# Reshaping an antibody interface against a bacterial nucleotidyltransferase

The target is a putative bacterial nucleotidyltransferase, possibly a single domain of it, and the binder is an antibody Fv.

Target sequence: MVEMYMIWITSDRIEPTMKVKNVKIPIAQIKELCQLYHINKFALFGSVLRDDFMPNSDIDVLVEFQVGYTPGFFKLHQIQEEISQLFDGRKIDLVTPKFLNYQIRDQILDEMEVCYVAKG

Starting design: VH: EVQLVESGGGLVQPGGSLRLSCAASGFTSPFIPTHWVRQAPGKGLEWVAYINPHSGTTYYADSVKGRFTISADTSKNTAYLQMNSLRAEDTAVYYCAREGTGPPALYAVFEYWGQGTLVTVSS VL: DIQMTQSPSSLSASVGDRVTITCRASQSISNYLAWYQQKPGKAPKLLIYSASSLQSGVPSRFSGSRSGTDFTLTISSLQPEDFATYYCQQDQSLPLTFGQGTKVEIK

Predicted complex (target, then binder):
Amino acid sequence: MVEMYMIWITSDRIEPTMKVKNVKIPIAQIKELCQLYHINKFALFGSVLRDDFMPNSDIDVLVEFQVGYTPGFFKLHQIQEEISQLFDGRKIDLVTPKFLNYQIRDQILDEMEVCYVAKG
Amino acid sequence: EVQLVESGGGLVQPGGSLRLSCAASGFTSPFIPTHWVRQAPGKGLEWVAYINPHSGTTYYADSVKGRFTISADTSKNTAYLQMNSLRAEDTAVYYCAREGTGPPALYAVFEYWGQGTLVTVSS
Amino acid sequence: DIQMTQSPSSLSASVGDRVTITCRASQSISNYLAWYQQKPGKAPKLLIYSASSLQSGVPSRFSGSRSGTDFTLTISSLQPEDFATYYCQQDQSLPLTFGQGTKVEIK
């Protein structure tokens, strides 16, 4: 499971972009952003992975920062804006695992589409 | 090699206008958010404005909101501060500043600063 | 807005002294605090970020610490080049706010 996701995320020569059900995934740019901001995991979840995704729907994004690299509210908003530009300016709902409702956390982690996982 | 250079400061009468420029060079990305921070003579530092050049999102300190406009031209790697309806209390050295590109990149802290440009608002 | 209160406003010390500057936040800002050094006629220079992380190229005599909403910058053995004004800055939320500064003078 994790090894398959690592191939998709770290295989920049095999696939310059990846598509999930509703959007094109700019893997190379996501990798650069994650390296800049010390993000260990970048994943999509929610309606972007389902048939009820609408032209005006937000994109739900989960990021996991490296231990000790938790940004403040303002910086998190900046990162959200930068991710929005990677998806053609579409509104991004950015969350971290610590801010997920614990009642639905495991469901989201099971359903999410991982776009990037850091090596090491 | 990384450099921020402000220009456009000078003497202006109250109610007047001035446009400051912040030219960046040596950065690997033109999309780094830019801030303006000012310092009145003999006083401390005051954050003034912010722009994210990707989204065009801007924020302003209450003291300048409605009078100042920050903008960016990513093709020139340059940010601007248009200052209108200037008041005596706007007299300050204006610094442009950029956030970090290494380990401090996760924080809204200023790793890079220009030399500052003086704006004097006096009758 | 989050207010940052520095103390003292100024101090005099001799070369070799241990110098401590404090900064108090008006509300919780976690560890989202930076320290800057500014010499006359120059732009500020980042010393510490995230309360205690030393910026690259900054001498190890500088250190930062946090206790609740109280933050401390320490210079373990003051050098002649440390004559400057020091500012704290919170980066938790907008507006970004600075302390009013602490001027360190060499006796």
């Amino acid at each position: 499971m994790v090894e398959m996701y690592m191939i998709w995320i770290t295989s920049d020569r095999i696939e310059p972009t990846m598509k999930v059900k509703n959007v094109k995934i700019p893997i190379a740019q996501i990798k650069e952003l994650c390296q800049l901001y010390h993000i260990n995991k970048f994943a999509l979840f929610g309606s972007v992975l389902r048939d009820d995704f609408m032209p005006n729907s937000d994109i739900d994004v989960l990021v996991e920062f490296q231990v000790g690299y938790t940004p403040g509210f303002f910086k998190l908003h900046q990162i959200q804006e930068e991710i929005s530009q990677l998806f053609d300016g579409r509104k991004i709902d950015l969350v971290t695992p610590k801010f997920l409702n614990y009642q639905i956390r495991d469901q989201i982690l099971d359903e999410m589409e991982v776009c990037y996982v850091a090596k090491g | 090699e990384v450099q921020l250079v402000e220009s456009g400061g000078g003497l202006v009468q109250p109610g007047g206008s001035l446009r400051l420029s912040c030219a960046a060079s040596g950065f690997t990305s033109p999309f780094i958010p830019t801030h303006w921070v000012r310092q009145a003579p003999g006083k401390g530092l005051e954050w003034v404005a912010y722009i994210n050049p990707h989204s065009g999102t801007t924020y302003y300190a209450d003291s300048v909101k409605g009078r100042f406009t920050i903008s960016a031209d990513t093709s020139k790697n340059t940010a601007y501060l248009q200052m209108n309806s200037l008041r005596a209390e706007d007299t300050a050295v204006y610094y442009c500043a950029r956030e970090g590109t290494g380990p401090p990149a996760l924080y809204a802290v200023f790793e890079y600063w220009g030399q500052g440009t003086l704006v004097t608002v006096s009758s | 807005d989050i207010q940052m209160t520095q103390s003292p406003s100024s101090l005099s010390a001799s070369v070799g002294d241990r110098v401590t500057i404090t900064c108090r936040a008006s509300q919780s800002i976690s560890n989202y605090l930076a320290w800057y050094q500014q010499k006359p006629g120059k732009a500020p220079k980042l010393l510490i970020y995230s309360a205690s992380s030393l910026q690259s190229g900054v001498p190890s005599r500088f250190s930062g610490s946090r206790s609740g909403t109280d933050f401390t910058l320490t210079i373990s053995s003051l050098q002649p080049e440390d004559f400057a004004t020091y500012y704290c800055q919170q980066d938790q939320s907008l507006p970004l706010t600075f302390g009013q500064g602490t001027k360190v003078e060499i006796k």

Numbering is sequential along each chain, not an antibody scheme. Binder residues are marked VH or VL, and all others belong to the target. Every structure and change in binding described here is computed, not measured.

The starting design sits against a helical stretch of the target and the loop before it. VH Tyr50, VH Ala108, VL Leu94 and VL Leu96 gather around Phe74, while VH Glu99 forms a salt bridge with Lys75. VH Thr57 and VH Tyr59 hydrogen-bond to Glu81 and His77. VH Leu106 lies against Tyr37, His38, Phe65 and Tyr69, and VL Tyr32 covers the loop at Pro71. This design is the first lead, and each mutant is built from and compared with the current lead.

## Mutant 1

VH Tyr50 to Ser, VH Asn52 to Gln and VH Glu99 to Arg are together predicted to be deleterious. No reliable pose emerges, so explanations rest on the old contacts. Serine probably cannot replace the ring against Phe74 and Gln78, and arginine puts a positive charge where glutamate paired with Lys75.

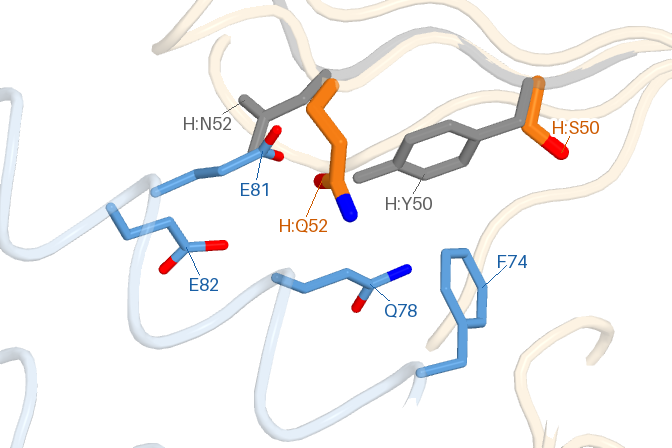
VH Asn52 to Gln and VH Tyr50 to Ser, overlaid on the earlier pose near Phe74, Gln78 and Glu82, with old side chains gray, new ones orange and target residues blue. Throughout, dashed lines are the polar contacts of just the one model drawn; a bond that most other predictions lack is treated as absent in the text.

## Mutant 2

With VH Tyr50 to Phe, VH Ser55 to Thr and VH Glu99 to Ile, the design is less likely to bind, by the model. Its placement is uncertain. The first two mutations are conservative, but isoleucine can supply neither the salt bridge to Lys75 nor the hydrogen bond to Gln78, a plausible cost.

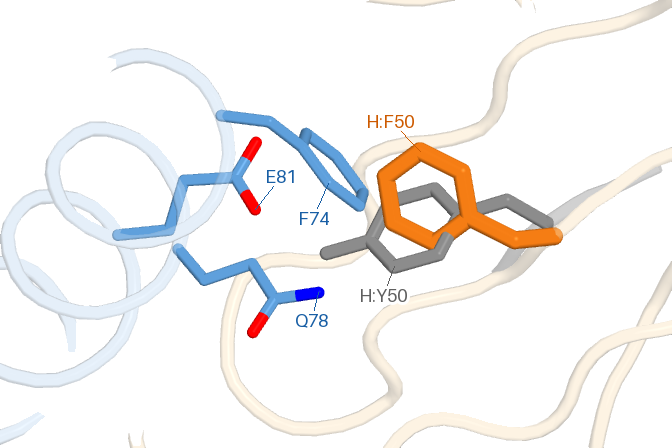
VH Tyr50 to Phe, overlaid on the earlier pose beside Phe74, Gln78 and Glu81.

## Mutant 3

VH Ser55 to Asp, VH Tyr107 to Phe and VL Leu96 to Gly make a combination predicted to be deleterious. The model settles on no pose. Aspartate may be repelled by Glu81, which the serine touched, and glycine removes a hydrophobic side chain from beside Phe74. VH Tyr107 had only grazed the target.

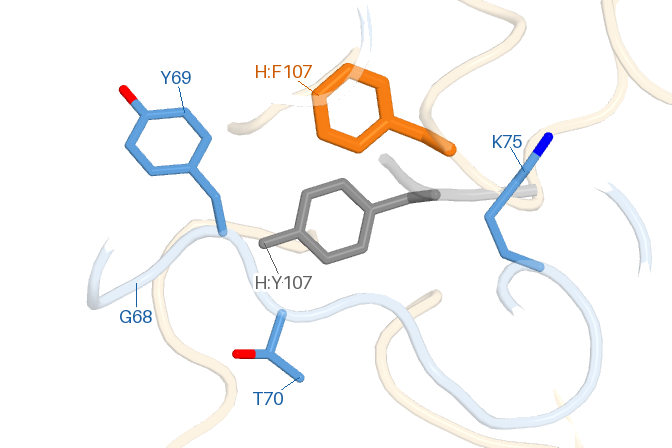
VH Tyr107 to Phe near Gly68, Tyr69, Thr70 and Lys75.

## Mutant 4

This mutant carries VH Asn52 to Ser, VH Thr57 to Pro and VH Tyr107 to Ile, and the model rates it less likely to bind. It cannot be placed with confidence. Proline lacks the hydroxyl and backbone NH that let threonine donate hydrogen bonds, so the link to Glu81 is probably lost. The other two positions made only marginal contact.

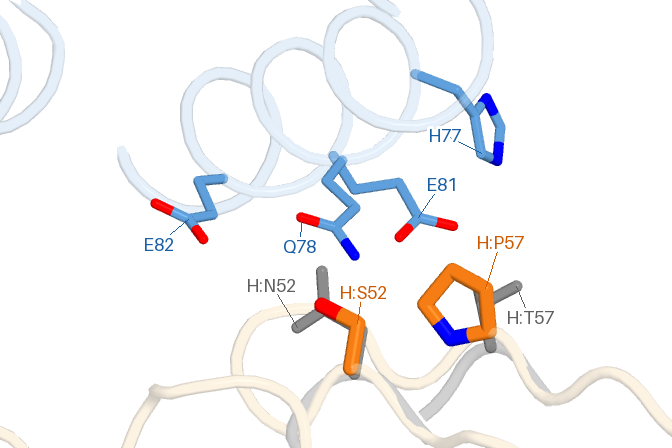
VH Asn52 to Ser and VH Thr57 to Pro, overlaid on the earlier pose near Gln78, Glu81 and Glu82.

## Mutant 5

VH Pro104 to Leu, VH Leu106 to Ile and VL Gln92 to Leu are predicted to be strongly beneficial. VH Ile106 keeps Tyr37 and Tyr69 but trades His38 and Phe65 for Thr70 and Pro71. VL Leu92 retains the contact with Phe73 and the backbone hydrogen bond with Phe74, adding contact with Gly72 and a backbone bond with Phe73.

Both hydrophobic side chains seem to suit the target's loop and the aromatic start of its helix. VH 104 makes no lasting contact before or after, and no single mutation can be credited. All three carry forward into the new lead.

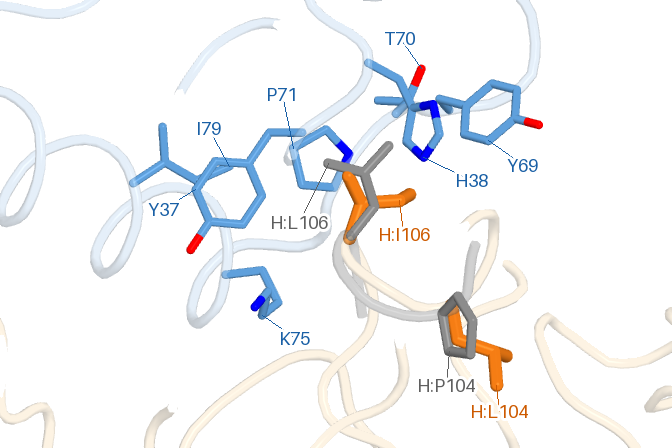
VH Leu106 to Ile and VH Pro104 to Leu near Tyr37, Tyr69, Thr70 and Pro71.

## Mutant 6

After VH Pro33 to Ile, VH His54 to Arg and VL Tyr32 to Trp, the model finds binding much less likely. VH Arg54 gains a salt bridge with Glu82, while VH Ile33 only skims the target. VL Trp32 still covers Pro71 and Gly72 but loses tyrosine's hydrogen bonds to the loop backbone. VH His35 and VH Tyr59 also leave Phe74, hinting at a shifted fit that the new salt bridge does not offset.

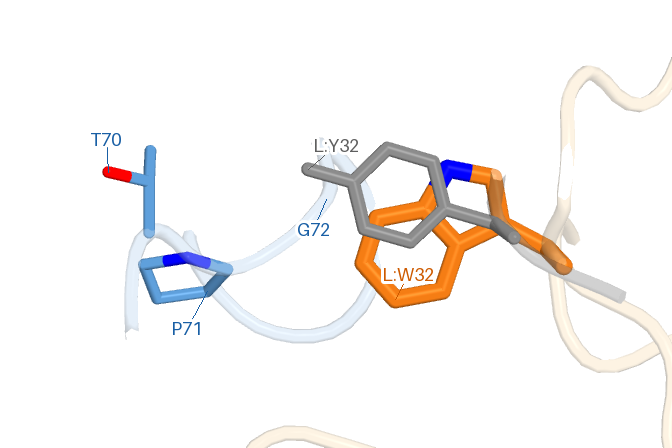
VL Tyr32 to Trp beside Thr70, Pro71 and Gly72.

## Mutant 7

VH Tyr107 to Phe, VH Ala108 to Val and VL Tyr32 to Phe are predicted to be neutral as a set. VH Phe107 gains a backbone hydrogen bond to Lys75, and VH Val108 keeps alanine's contacts with Phe74 and Lys75. VL Phe32 stays against Pro71 and Gly72 without its hydroxyl, suggesting that tyrosine's hydrogen bonds are dispensable. The current lead stands.

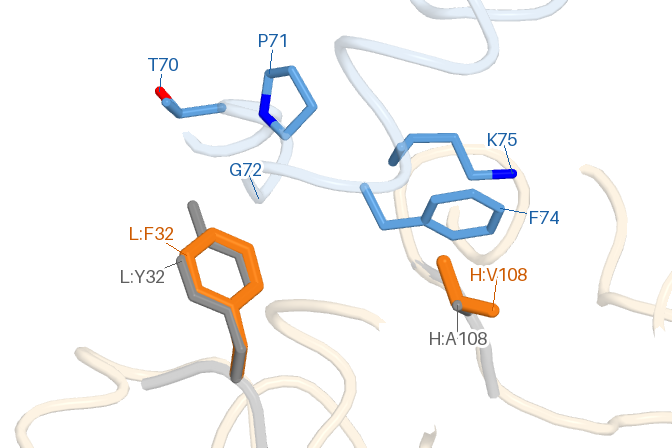
VL Tyr32 to Phe and VH Ala108 to Val near Pro71, Gly72, Phe74 and Lys75.

## Mutant 8

Combining VH Asn52 to Lys, VH Ser55 to Glu and VH Pro103 to Leu is predicted to be strongly deleterious. No dependable pose results. In the current lead, VH Asn52 hydrogen-bonds to Glu82 and VH Ser55 touches Gln85. Longer side chains may not fit here, and glutamate brings negative charge toward an already acidic surface.

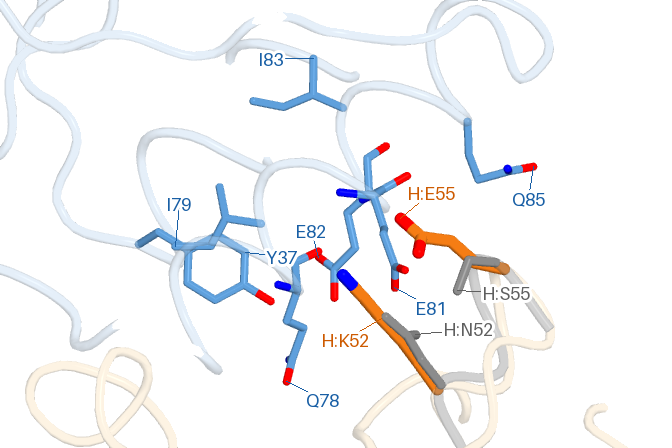
VH Asn52 to Lys and VH Ser55 to Glu, overlaid on the earlier pose near Glu81, Glu82 and Gln85.

## Mutant 9

VH Tyr59 to Asn, VH Glu99 to Tyr and VH Ala108 to Trp leave the design far less likely to bind, by the model. The pose is unresolved, but all three positions touched Phe74 or Lys75. The mutations remove a ring from Phe74, take away the charge partner of Lys75 and probably overfill the space that alanine occupied.

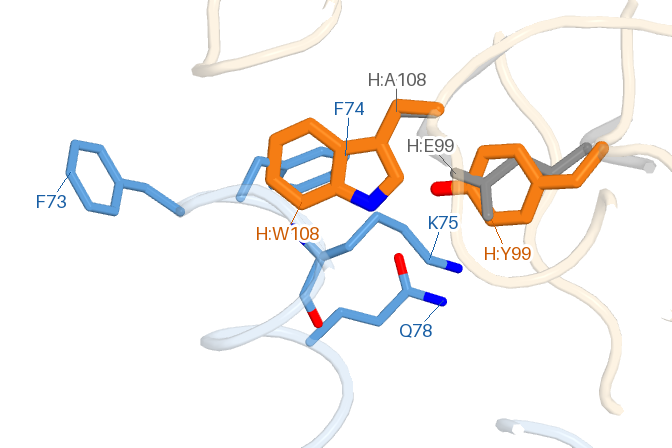
VH Ala108 to Trp and VH Glu99 to Tyr, overlaid on the earlier pose near Phe74, Lys75 and Gln78.

## Mutant 10

For VH Pro53 to Lys, VH Gly56 to Lys and VL Tyr32 to Phe, the predicted effect is beneficial. VH Lys56 reaches Gln85, where glycine made no stable contact, while VH Lys53 stays clear of the target. VL Phe32 gives up the hydrogen bonds but still covers Pro71 and Gly72.

VH Tyr50 now touches Gln78, and VH Asn52 and VH Ser55 hydrogen-bond to it, though VH Thr57 loses its bond to Glu81. The lysines may help by resettling CDR-H2 or by complementing the acidic helix from a distance. This mutant becomes the current lead, with all three mutations.

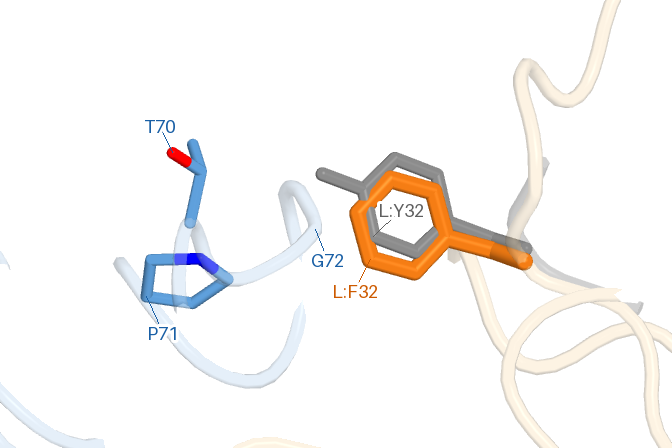
VL Tyr32 to Phe beside Thr70, Pro71 and Gly72.

## Mutant 11

VH Gly102 to Phe, VH Ala108 to Leu and VL Phe32 to Arg are predicted to be highly deleterious. VH Phe102 touches His38 but loses glycine's backbone hydrogen bond to it. VH Leu108 keeps Phe74 and loses Lys75, and VH Ala105 also loses its backbone bond to Lys75. VL Arg32 leaves Pro71 and only brushes Gly72, suggesting that a flexible, charged chain covers this loop poorly.

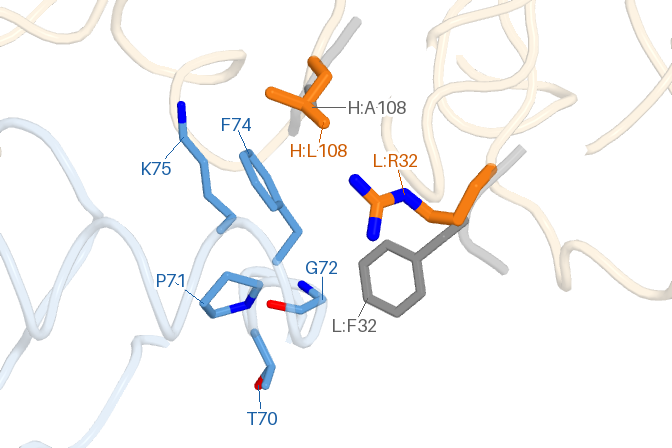
VL Phe32 to Arg and VH Ala108 to Leu near Pro71, Gly72, Phe74 and Lys75.

## Mutant 12

With VH Lys56 to Gln, VH Tyr107 to Asp and VL Leu92 to Tyr, modelled binding becomes much less likely. There is no trustworthy pose to inspect. Tyrosine may be too bulky where VL Leu92 met Gly72 and Phe73, endangering the backbone hydrogen bonds. The VH mutations also make the binder more negative, which may suit this partly acidic site poorly.

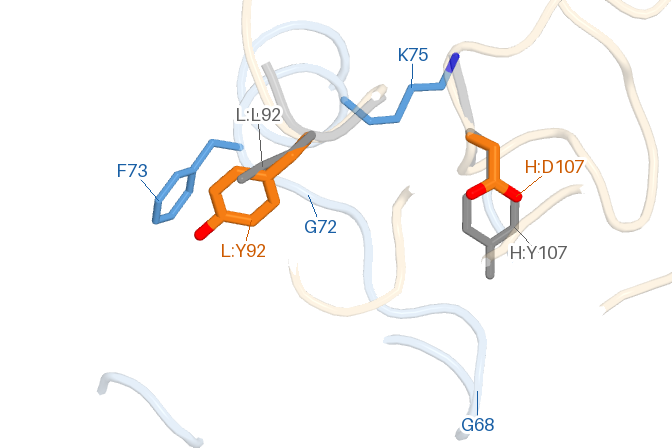
VL Leu92 to Tyr and VH Tyr107 to Asp near Gly68, Gly72, Phe73 and Lys75.

## Mutant 13

The set VH Tyr50 to Thr, VH Ser55 to Arg and VH Ile106 to Leu is predicted to be strongly deleterious. VH Thr50 hardly reaches Phe74 or Gln78, and VH Arg55 abandons serine's contacts with Gln78, Glu81 and Glu82. VH Asn52 and VH Thr57 each lose a hydrogen bond too. VH Leu106 trades Thr70 for His38 and Phe65 and remains well engaged, so the loosened CDR-H2 is the likelier cause.

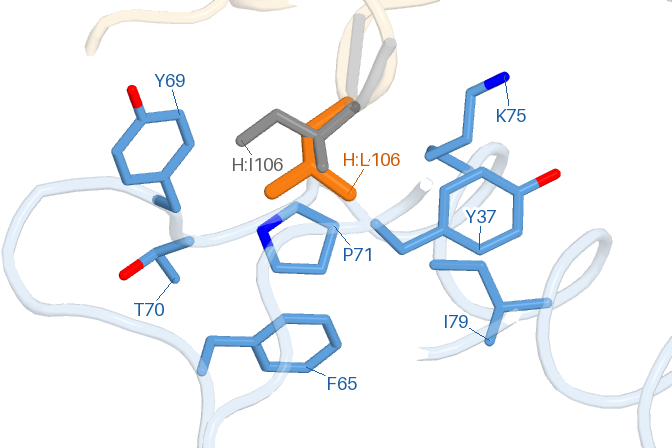
VH Ile106 to Leu among Tyr37, Phe65, Tyr69, Thr70 and Pro71.

## Mutant 14

VH Ala105 to Ile, VL Leu92 to Val and VL Ser93 to Arg yield a mutant less likely to bind, by the model. VH Ile105 gains Tyr37, but VH Ile106 loses it. VL Val92 keeps the backbone hydrogen bonds yet no longer nestles against Gly72 and Phe73, perhaps because it is too short. A new contact between VL Arg93 and Phe73 apparently does not compensate.

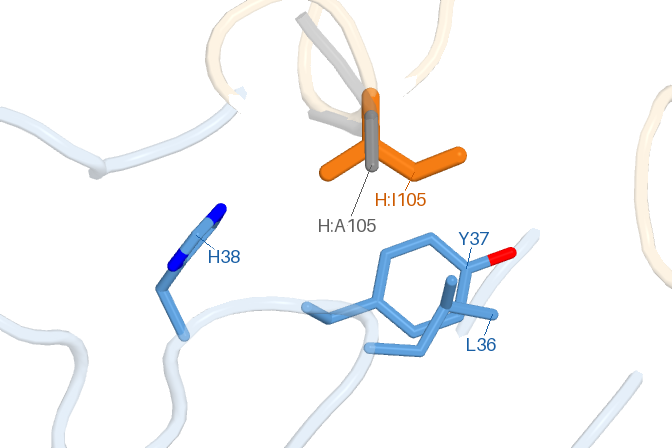
VH Ala105 to Ile near Leu36, Tyr37 and His38.

## Mutant 15

Together, VH Asn52 to Gln, VH Ser55 to Arg and VL Phe32 to Tyr are predicted to be deleterious. VL Tyr32 restores the hydrogen bonds to the Thr70 and Pro71 backbone. However, VH Gln52 bonds to the backbone of Gln78 and loses Glu82, and VH Arg55 again finds no stable partner. VH Thr57 also lets go of Gln78, so longer side chains seem to disturb this polar network.

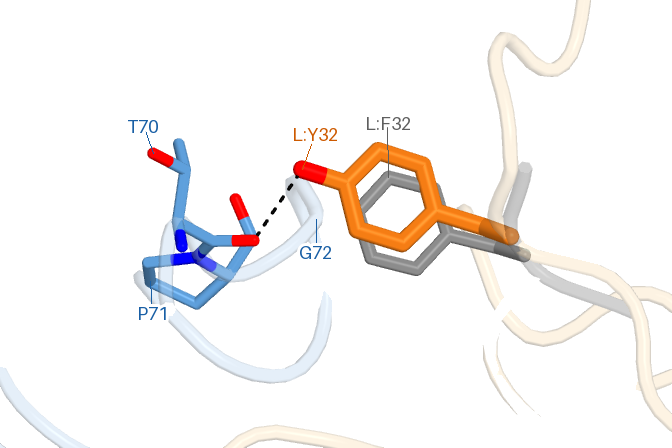
VL Phe32 to Tyr beside Thr70, Pro71 and Gly72.

## Mutant 16

VH His54 to Phe, VH Thr57 to Arg and VH Pro103 to Leu make binding less likely in the model. Each gains something: VH Phe54 reaches Gln85 and Leu86, VH Arg57 forms a salt bridge with Glu81, and VH Leu103 rests against Tyr69. But VH positions 52, 55 and 57 all lose their hydrogen bonds to Gln78, which may outweigh those gains.

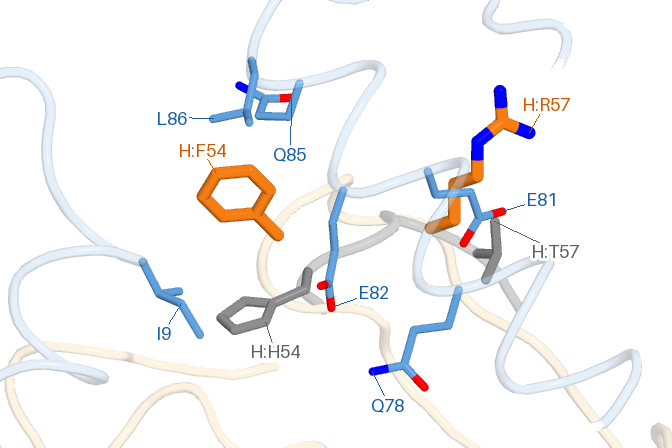
VH His54 to Phe and VH Thr57 to Arg near Gln78, Glu81, Gln85 and Leu86.

## Mutant 17

The predicted effect of VH Tyr50 to Gln, VH Ser55 to Phe and VH Glu99 to Gln is strongly deleterious. VH Gln50 still hydrogen-bonds to Gln78 but leaves Phe74. VH Phe55 gives up Gln78 and lies against Leu33, Glu82 and Leu86. VH Gln99 resembles glutamate in shape but lacks its charge, and only grazes Lys75. Similar shape or partial hydrogen bonding seems insufficient here.

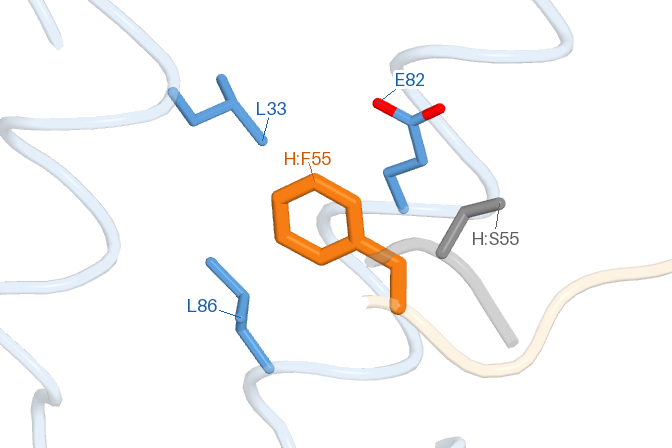
VH Ser55 to Phe near Leu33, Glu82 and Leu86, with the old binder overlaid on the new pose.

## What this target wants

The best design overall is mutant 10, which has a confidently modelled interface and is predicted to be far more likely to bind than the start. It carries VH Pro53 to Lys, VH Gly56 to Lys, VH Pro104 to Leu, VH Leu106 to Ile, VL Tyr32 to Phe and VL Gln92 to Leu.

Final design: VH: EVQLVESGGGLVQPGGSLRLSCAASGFTSPFIPTHWVRQAPGKGLEWVAYINKHSKTTYYADSVKGRFTISADTSKNTAYLQMNSLRAEDTAVYYCAREGTGPLAIYAVFEYWGQGTLVTVSS VL: DIQMTQSPSSLSASVGDRVTITCRASQSISNFLAWYQQKPGKAPKLLIYSASSLQSGVPSRFSGSRSGTDFTLTISSLQPEDFATYYCQQDLSLPLTFGQGTKVEIK

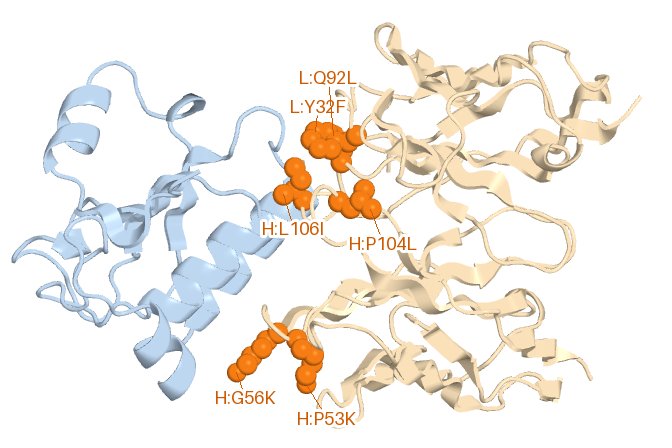
The final complex, with the target pale blue, the binder pale orange and side chains that differ from the start as orange spheres.

Because mutations came in groups, each position's preference is an inference. The predictions favor hydrophobic cover from Tyr69 to Phe74: isoleucine at VH 106, phenylalanine or tyrosine at VL 32, and leucine at VL 92, whose backbone also bonds to the target. Around Phe74 they favor keeping VH Tyr50, VH Tyr59 and VL Leu94, with a small residue at VH 108. For Lys75 they favor glutamate at VH 99.

Along Gln78, Glu81 and Glu82, the predictions favor short polar side chains, namely VH Asn52, VH Ser55 and VH Thr57, with lysines nearby at VH 53 and VH 56. They disfavor removing the ring at VH 50 or the charge at VH 99, placing bulky or acidic residues at VH 55, and trading the hydrogen bonds around Gln78 for a new salt bridge.